User: The target is a NUDIX hydrolase from Halobacteriales: MGDDGPDGGSDAVIDDGDPETAVRTWRTGGELRRERTHRLSAEEFAEACDRVDGENGLEWGVGALVEHDGRVLLVREEGRWLLPGGEVETGESHGEALVREVREETGIDVTPDERLAVVRNVLRHGDDERSFRFAIHRATAESTALANDPGLADEAIEAVRWASELPEDTLDRDLLCRLLGNGWG

The starting minibinder is: MSGFKVFRLVLMASERLNAIRREGSEDSAERVARYKARLQRSWGPMAEKNEALGEFLQLLLNS

In silico complex, binder last:
Amino acid sequence: MGDDGPDGGSDAVIDDGDPETAVRTWRTGGELRRERTHRLSAEEFAEACDRVDGENGLEWGVGALVEHDGRVLLVREEGRWLLPGGEVETGESHGEALVREVREETGIDVTPDERLAVVRNVLRHGDDERSFRFAIHRATAESTALANDPGLADEAIEAVRWASELPEDTLDRDLLCRLLGNGWG
Amino acid sequence: MSGFKVFRLVLMASERLNAIRREGSEDSAERVARYKARLQRSWGPMAEKNEALGEFLQLLLNS
Repeated sequence: MGDDGPDGGSDAVIDDGDPETAVRTWRTGGELRRERTHRLSAEEFAEACDRVDGENGLEWGVGALVEHDGRVLLVREEGRWLLPGGEVETGESHGEALVREVREETGIDVTPDERLAVVRNVLRHGDDERSFRFAIHRATAESTALANDPGLADEAIEAVRWASELPEDTLDRDLLCRLLGNGWG
Repeated sequence: MSGFKVFRLVLMASERLNAIRREGSEDSAERVARYKARLQRSWGPMAEKNEALGEFLQLLLNS
């Protein structure tokens, strides 16, 4: 039986929403589920559809929650801190994508573990809708030395660090605080 | 990098602008302008390398 809604056996509901963007968060078993609805203008929606419907399509991305010695692995891209990760490519498992992306962005080898959260991003204009999902997995660091020039193969990565606290400008900071537990928020 | 993170960040920037406007504080227009200026400074150089980011950023700045 699927848990599709905020009321379906949830322990807690976190609603970050404003009327233009609705955020719902609930728990199914040991996994957090979040649905974030983005109401876009016609032009914004057209741009988003080009990305989601493109030749390879966008269905899944993955991010790694890598904790080591009281620190979490973060990358900085486009003026924000994020989990390392990226899009799952055609023919690639989520675990394979996660290992590849973390290595590319940070130089860290990881072993993927359980999925901790799934964020469903719903893009909407009028009656039209597209969506894609982002899975957050726990991952164990097999090495801790960061790349000397992180992001060289991917010029978008500005910095990589082991953070002892989540910066205020971290994407989905409240969700990550909840996944990391007490002492992070 | 496929630009996946860029896409997520653009969507969140749109949400941030909408949130500032919805708060309706007496300084909302100034806060919108300041946030747009931050986006321009942070993403301007990267937008030159990524056409889709540049177009989406322009839509946000013009909103």

Where does it sit?

Advisor: All structures and binding effects here come from computation, not measurement. The binder's first helix lays F4, F7 and L11 across a hydrophobic patch that includes target L58, L123 and F132, while its K5, R8 and R22 pair with acidic target residues. Helix 2 meets target loop residues E78 and A156, and helix 3 lies against the target helix bearing E43, E44 and E47. Each design is built on the best so far, called the reference, and compared with it.

User: Does F4A with L9E bring about stronger binding than the start?

Advisor: No, predicted binding weakens sharply, and no reliable pose emerges. Alanine removes the ring lying against target L58, G61, G86, E87, F132 and F134. Glutamate puts a negative charge where binder L9 touches target E78, R80 and L171. Either replacement could be responsible.

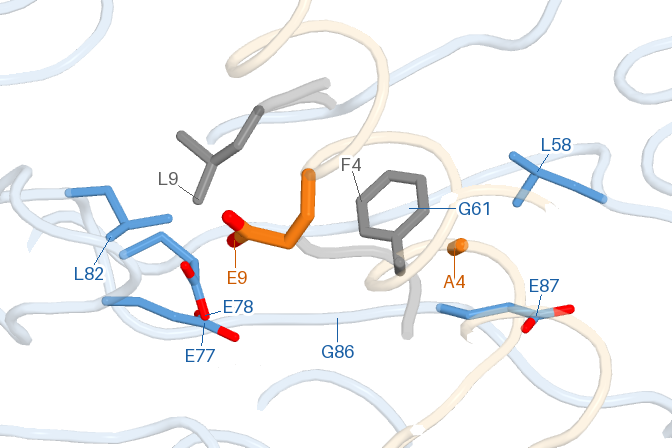
F4A and L9E near target L58, E78 and E87, with old side chains in gray, new ones in orange and target residues in blue. Only one of the repeated predictions is pictured each time, with dashes for its possible hydrogen bonds; only those that persist from model to model count as bonds in the text.

User: Is it true that L9Y alone would leave binding unaffected?

Advisor: No, binding is predicted to drop. Tyrosine may be too bulky for leucine's place beside target E78 and R80, though without a dependable pose that is only an inference.

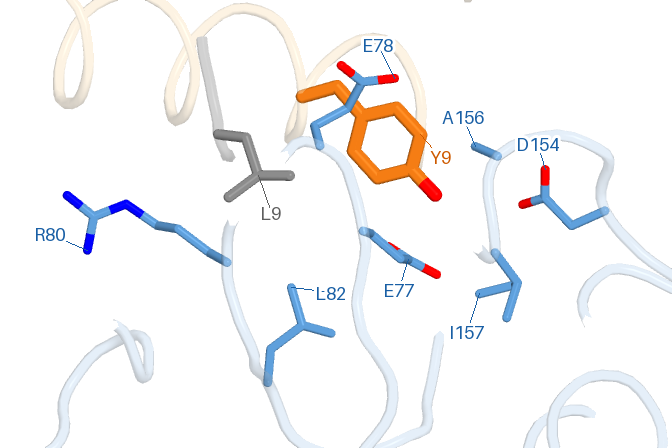
L9Y beside target E77, E78 and R80.

User: Would you expect R8H with L53K to help the binder engage?

Advisor: No, the pair is expected to hinder engagement, and the binder's placement becomes uncertain. Binder R8 lies along target F132, F134 and L171 and forms a salt bridge with D172, which a shorter, mostly neutral histidine probably cannot keep. Binder L53, in helix 3, only grazes target E78, but a charge there could disturb the fold.

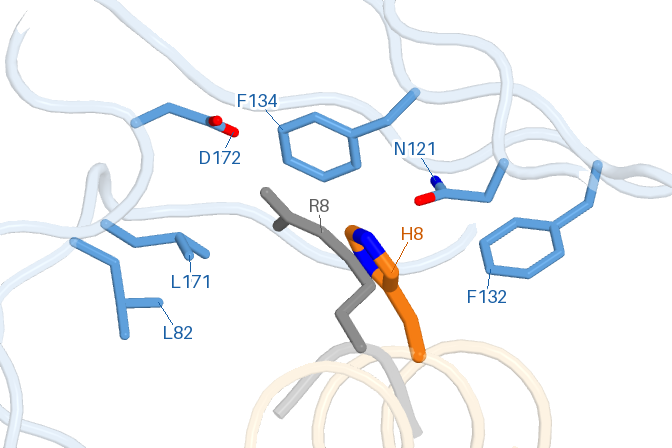
R8H near target F132, F134, L171 and D172.

User: What happens to binding in the N18Y design?

Advisor: It likely stays put, according to the prediction. This helix 1 position trades contact with target E20 for contact with R39, apparently an even exchange. The start remains the reference.

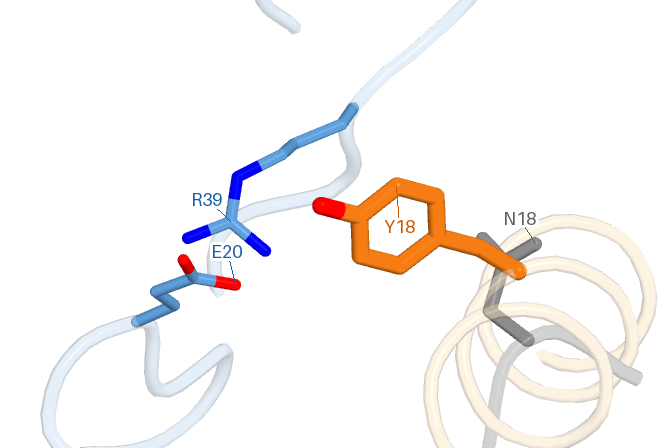
N18Y with target E20 and R39.

User: Does G3N bring about stronger binding than the reference?

Advisor: Yes, stronger binding is predicted. Glycine, early in helix 1, hardly reaches target R51. Asparagine rests against that residue and hydrogen-bonds to its backbone, while the binder's backbone at positions 3 and 4 bonds to target E87. The pose shifts: binder K5 gains a salt bridge with target E101 and leaves E77 and L82. The new bonds plausibly anchor the end of the helix, and G3N is carried forward.

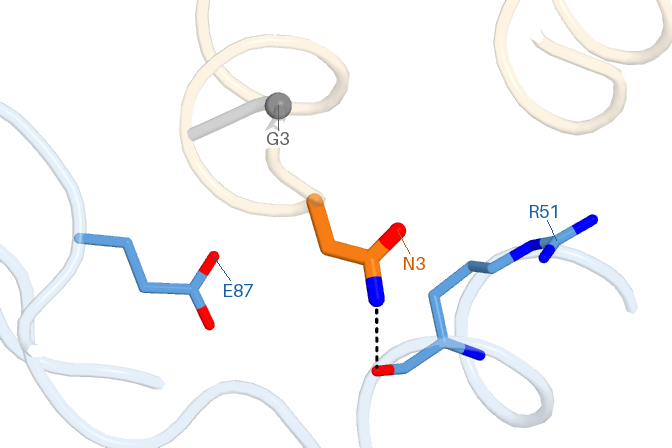
G3N near target R51 and E87, with the old binder laid onto the new pose.

User: Is it true that K5M would leave binding unaffected?

Advisor: No, predicted binding drops steeply, with no trustworthy pose. In the reference, K5 on helix 1 forms salt bridges with target E101, E105 and D154. Methionine has similar reach but offers this acidic cluster no charge, which probably explains the loss.

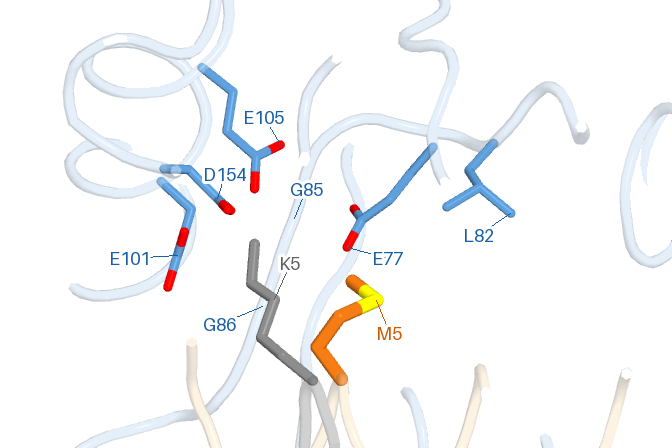
K5M near target E101, E105 and D154.

User: Would you expect M46S to help?

Advisor: No, it is predicted to hinder engagement severely. Binder M46, in helix 2, rests against target E155 and A156. Serine is probably too small and polar to supply that packing, although the design has no settled pose to inspect.

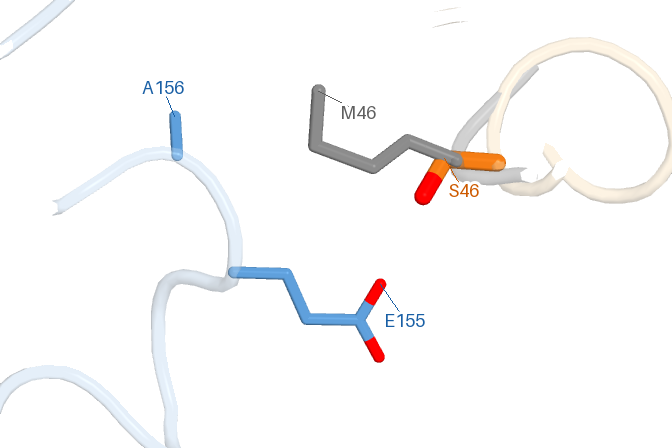
M46S near target E155 and A156, with the variant laid onto the earlier design's pose.

User: What happens to binding with K5Y?

Advisor: It likely goes far down, the prediction says. Tyrosine contacts target E77, L82, G85 and G86 and hydrogen-bonds to the G85 backbone, but lysine's salt bridges are gone. The binder also shifts, losing the hydrogen bonds at N3. As with methionine, a neutral side chain seems a poor substitute for the charge.

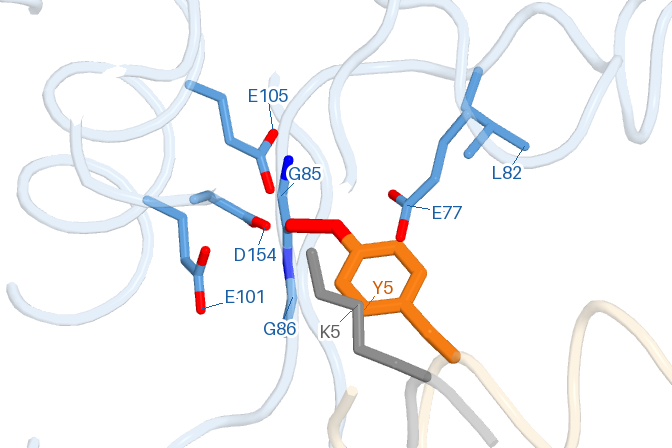
K5Y among target E77, L82, G85, E101 and E105.

User: Does F56R strengthen binding?

Advisor: No, computed binding weakens greatly. Binder F56, in helix 3, lies against target E47 and A48. Arginine forms a salt bridge with E47, but the ring's packing disappears, the pose moves and binder N3 loses its hydrogen bonds. Even beside an acidic residue, nonpolar contact may be worth more than a charge pair.

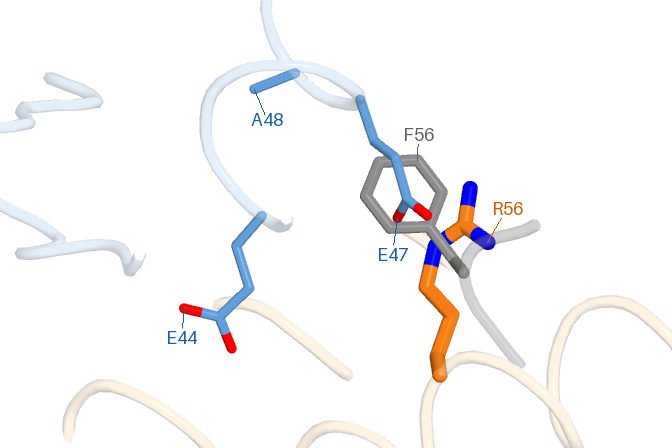
F56R beside target E44, E47 and A48.

User: Is it true that N3Q with K5N would leave binding unaffected?

Advisor: No, binding is expected to drop. Glutamine keeps the amide on a longer side chain, yet finds no lasting target contact in the shifted pose. Asparagine at position 5 hydrogen-bonds to target E77 and touches L82 in place of lysine's salt bridges. Both replacements lose interactions, so their shares cannot be separated.

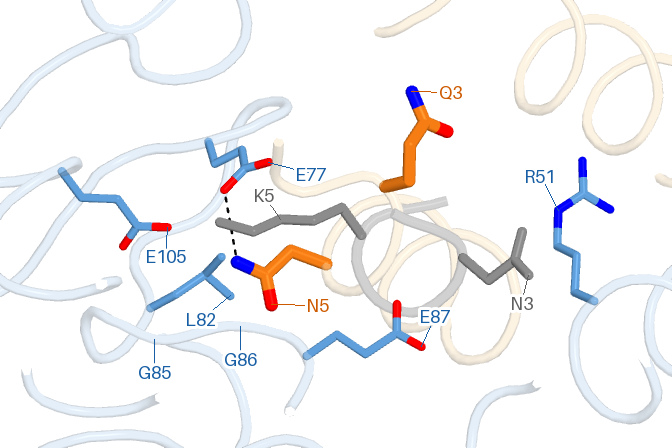
N3Q and K5N near target R51, E77, L82 and E87.

User: Would you expect N3E with M46N to help?

Advisor: No, the prediction is poorer engagement. The binder shifts, and its E3 only brushes target R51, without asparagine's hydrogen bonds. Binder N46 bonds to target E78 instead of lying against E155 and A156, and binder K5 loses target E101. Either replacement may contribute.

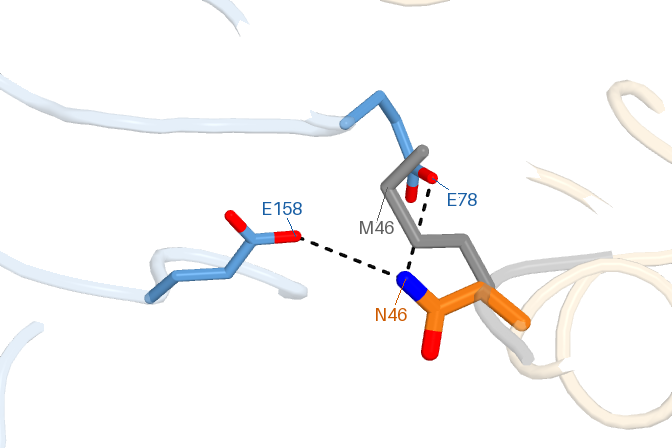
M46N near target E78 and E158, with the old binder laid onto the new pose.

User: What happens to binding in the F56Y design?

Advisor: It is predicted to fall a long way, and no convincing pose appears. Tyrosine adds just a hydroxyl to the ring that meets target E47 and A48. Together with the arginine result, this suggests that the spot tolerates polar groups poorly.

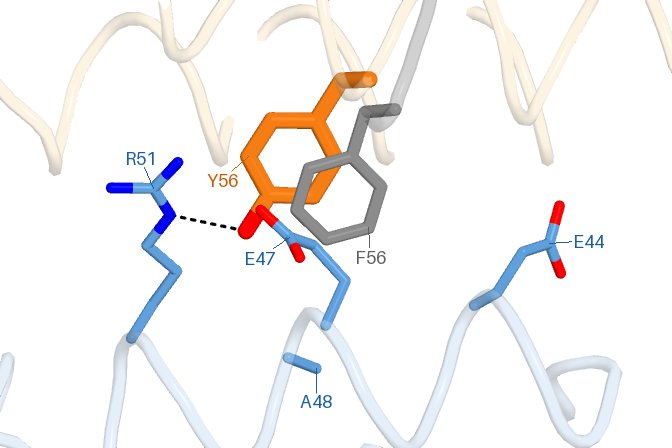
F56Y beside target E44, E47, A48 and R51.

User: Does N18F bring about stronger binding?

Advisor: No, predicted binding is far weaker, and the pose is unresolved. Binder N18 touches target E20 in an acidic loop, which might disfavor a hydrophobic ring. Yet tyrosine is tolerated here in the starting design, so the contacts do not explain a loss this large.

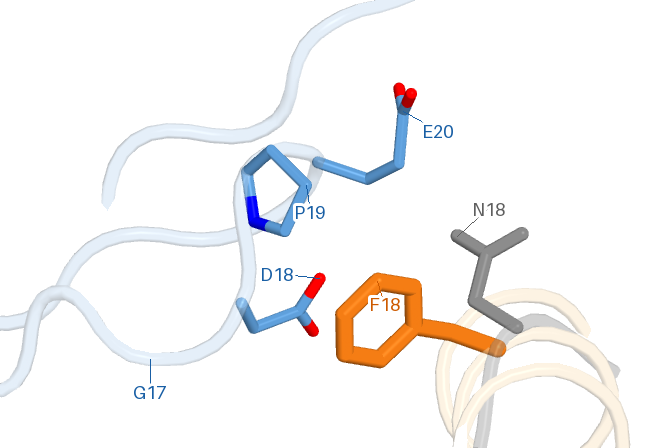
N18F near target G17, D18, P19 and E20, with the variant laid onto the earlier design's pose.

User: Is it true that F7L would leave binding unaffected?

Advisor: No, predicted binding rises substantially. On helix 1, phenylalanine contacts target A48, R51, V52, L58, L123 and F132. Leucine keeps only A48, R51 and F132, while binder N3 gains a hydrogen bond to target R51. The smaller hydrophobic side chain may fit with less strain, though the contacts alone hardly account for so large a gain. F7L joins G3N in the reference.

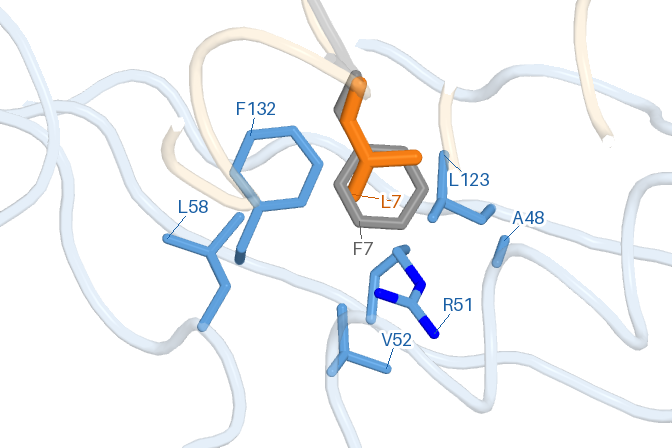
F7L among target A48, R51, V52, L58, L123 and F132.

User: Would you expect R22K with L39K to help?

Advisor: No, they are expected to hinder engagement. Binder R22, in helix 1, hydrogen-bonds to the target's G17 backbone and pairs with D18, whereas lysine merely skims target P19. In helix 2, K39 gains a salt bridge with target E78, which leucine scarcely reaches, but binder Y35 loses its hydrogen bond to that residue. The new charge pair apparently fails to offset the losses.

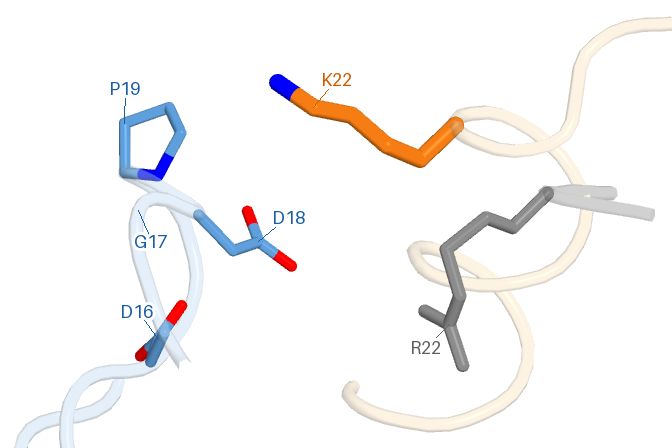
R22K beside target D16, G17, D18 and P19.

User: What happens to binding with L60N?

Advisor: Computed binding goes down sharply. This helix 3 position is at the margin of the interface: leucine grazes target E44, and asparagine grazes S41, E43 and E44. Elsewhere, binder K5 loses target D154 and binder M46 loses target E155. The local contacts explain little, but leucine may support the binder's own helical packing.

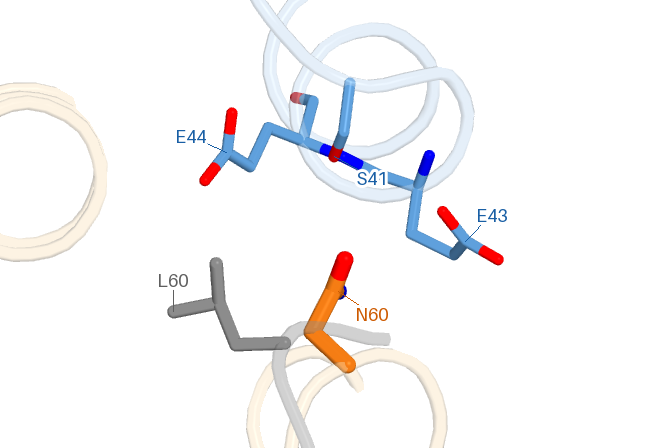
L60N near target S41, E43 and E44, with the old binder laid onto the new pose.

User: Does M12L with E55R bring about stronger binding than the reference?

Advisor: Yes, modelled binding strengthens. In helix 1, L12 keeps methionine's contacts with target E78 and R80 but gives up E77 and L82. In helix 3, R55 turns a like-charge encounter with target E47 into a salt bridge, although it also sits near the positive target R51. The charge reversal is a plausible cause, but neither replacement is tested alone. Both are carried forward.

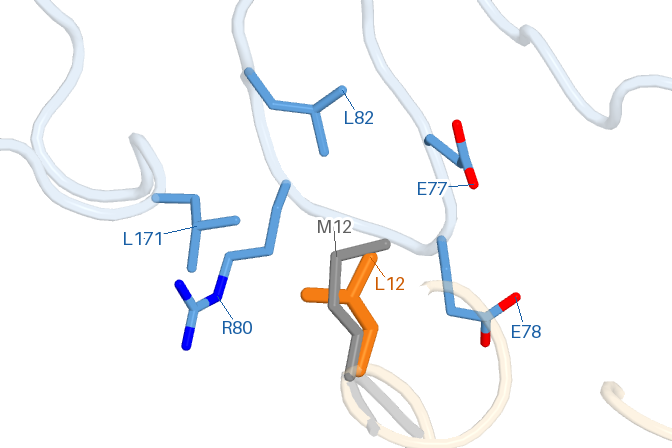
M12L near target E77, E78, R80 and L82.

User: Is it true that N3L with L12I would leave binding unaffected?

Advisor: No, binding is predicted to drop. Binder L3 lies against target R51, V52 and L58 and keeps the backbone bond to E87, but its side chain cannot hydrogen-bond to the R51 backbone. Binder I12 touches the same target residues as L12, while binder L7 loses target A48 and R51. The contacts point toward position 3, though isoleucine's lower helix preference could also matter.

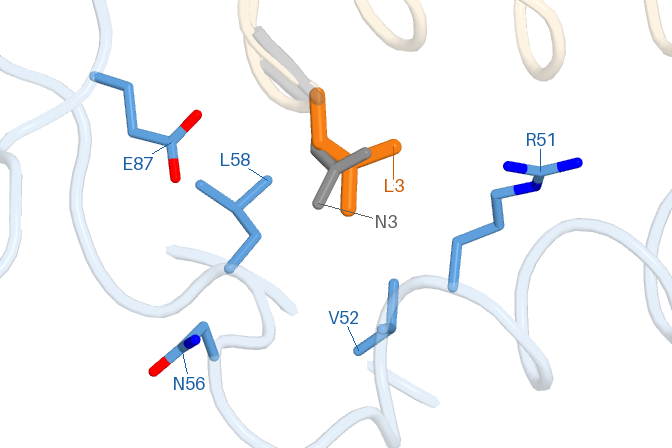
N3L among target R51, V52, L58 and E87.

User: Which design is best overall?

Advisor: The one carrying G3N, F7L, M12L and E55R. It is predicted to bind far better than the start, with a confidently modelled interface.

Its sequence is: MSNFKVLRLVLLASERLNAIRREGSEDSAERVARYKARLQRSWGPMAEKNEALGRFLQLLLNS

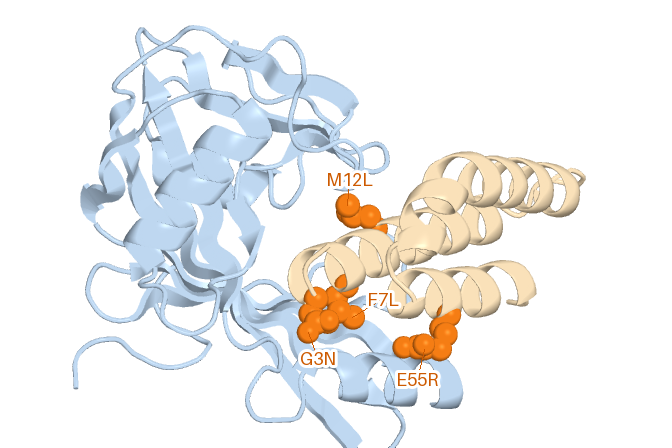
The whole final complex, with the target in pale blue, the binder in pale orange and side chains that differ from the start as orange spheres.

User: What does this target want from a binder?

Advisor: The predictions favor a first helix with hydrophobic side chains flanked by polar anchors. Binder F4, L7 and L11 cover the patch around target L58, L123 and F132, with leucine much preferred to phenylalanine at position 7. Asparagine suits binder position 3, where it reaches the target's R51 backbone. Positive side chains match the surrounding acids: binder K5 pairs with target E101 and E105, and binder R8, R22 and R55 pair with target E77, D18 and E47, respectively. The evidence is clearest for K5, since the others change only alongside another replacement.

On the supporting helices, the predictions favor nonpolar M46, F56 and L60, even though L60 has little target contact. They argue against neutralizing position 5, adding polarity at 46, 56 or 60, and placing tyrosine at 9 or phenylalanine at 18. They also caution against gaining a salt bridge at the cost of existing packing or hydrogen bonds.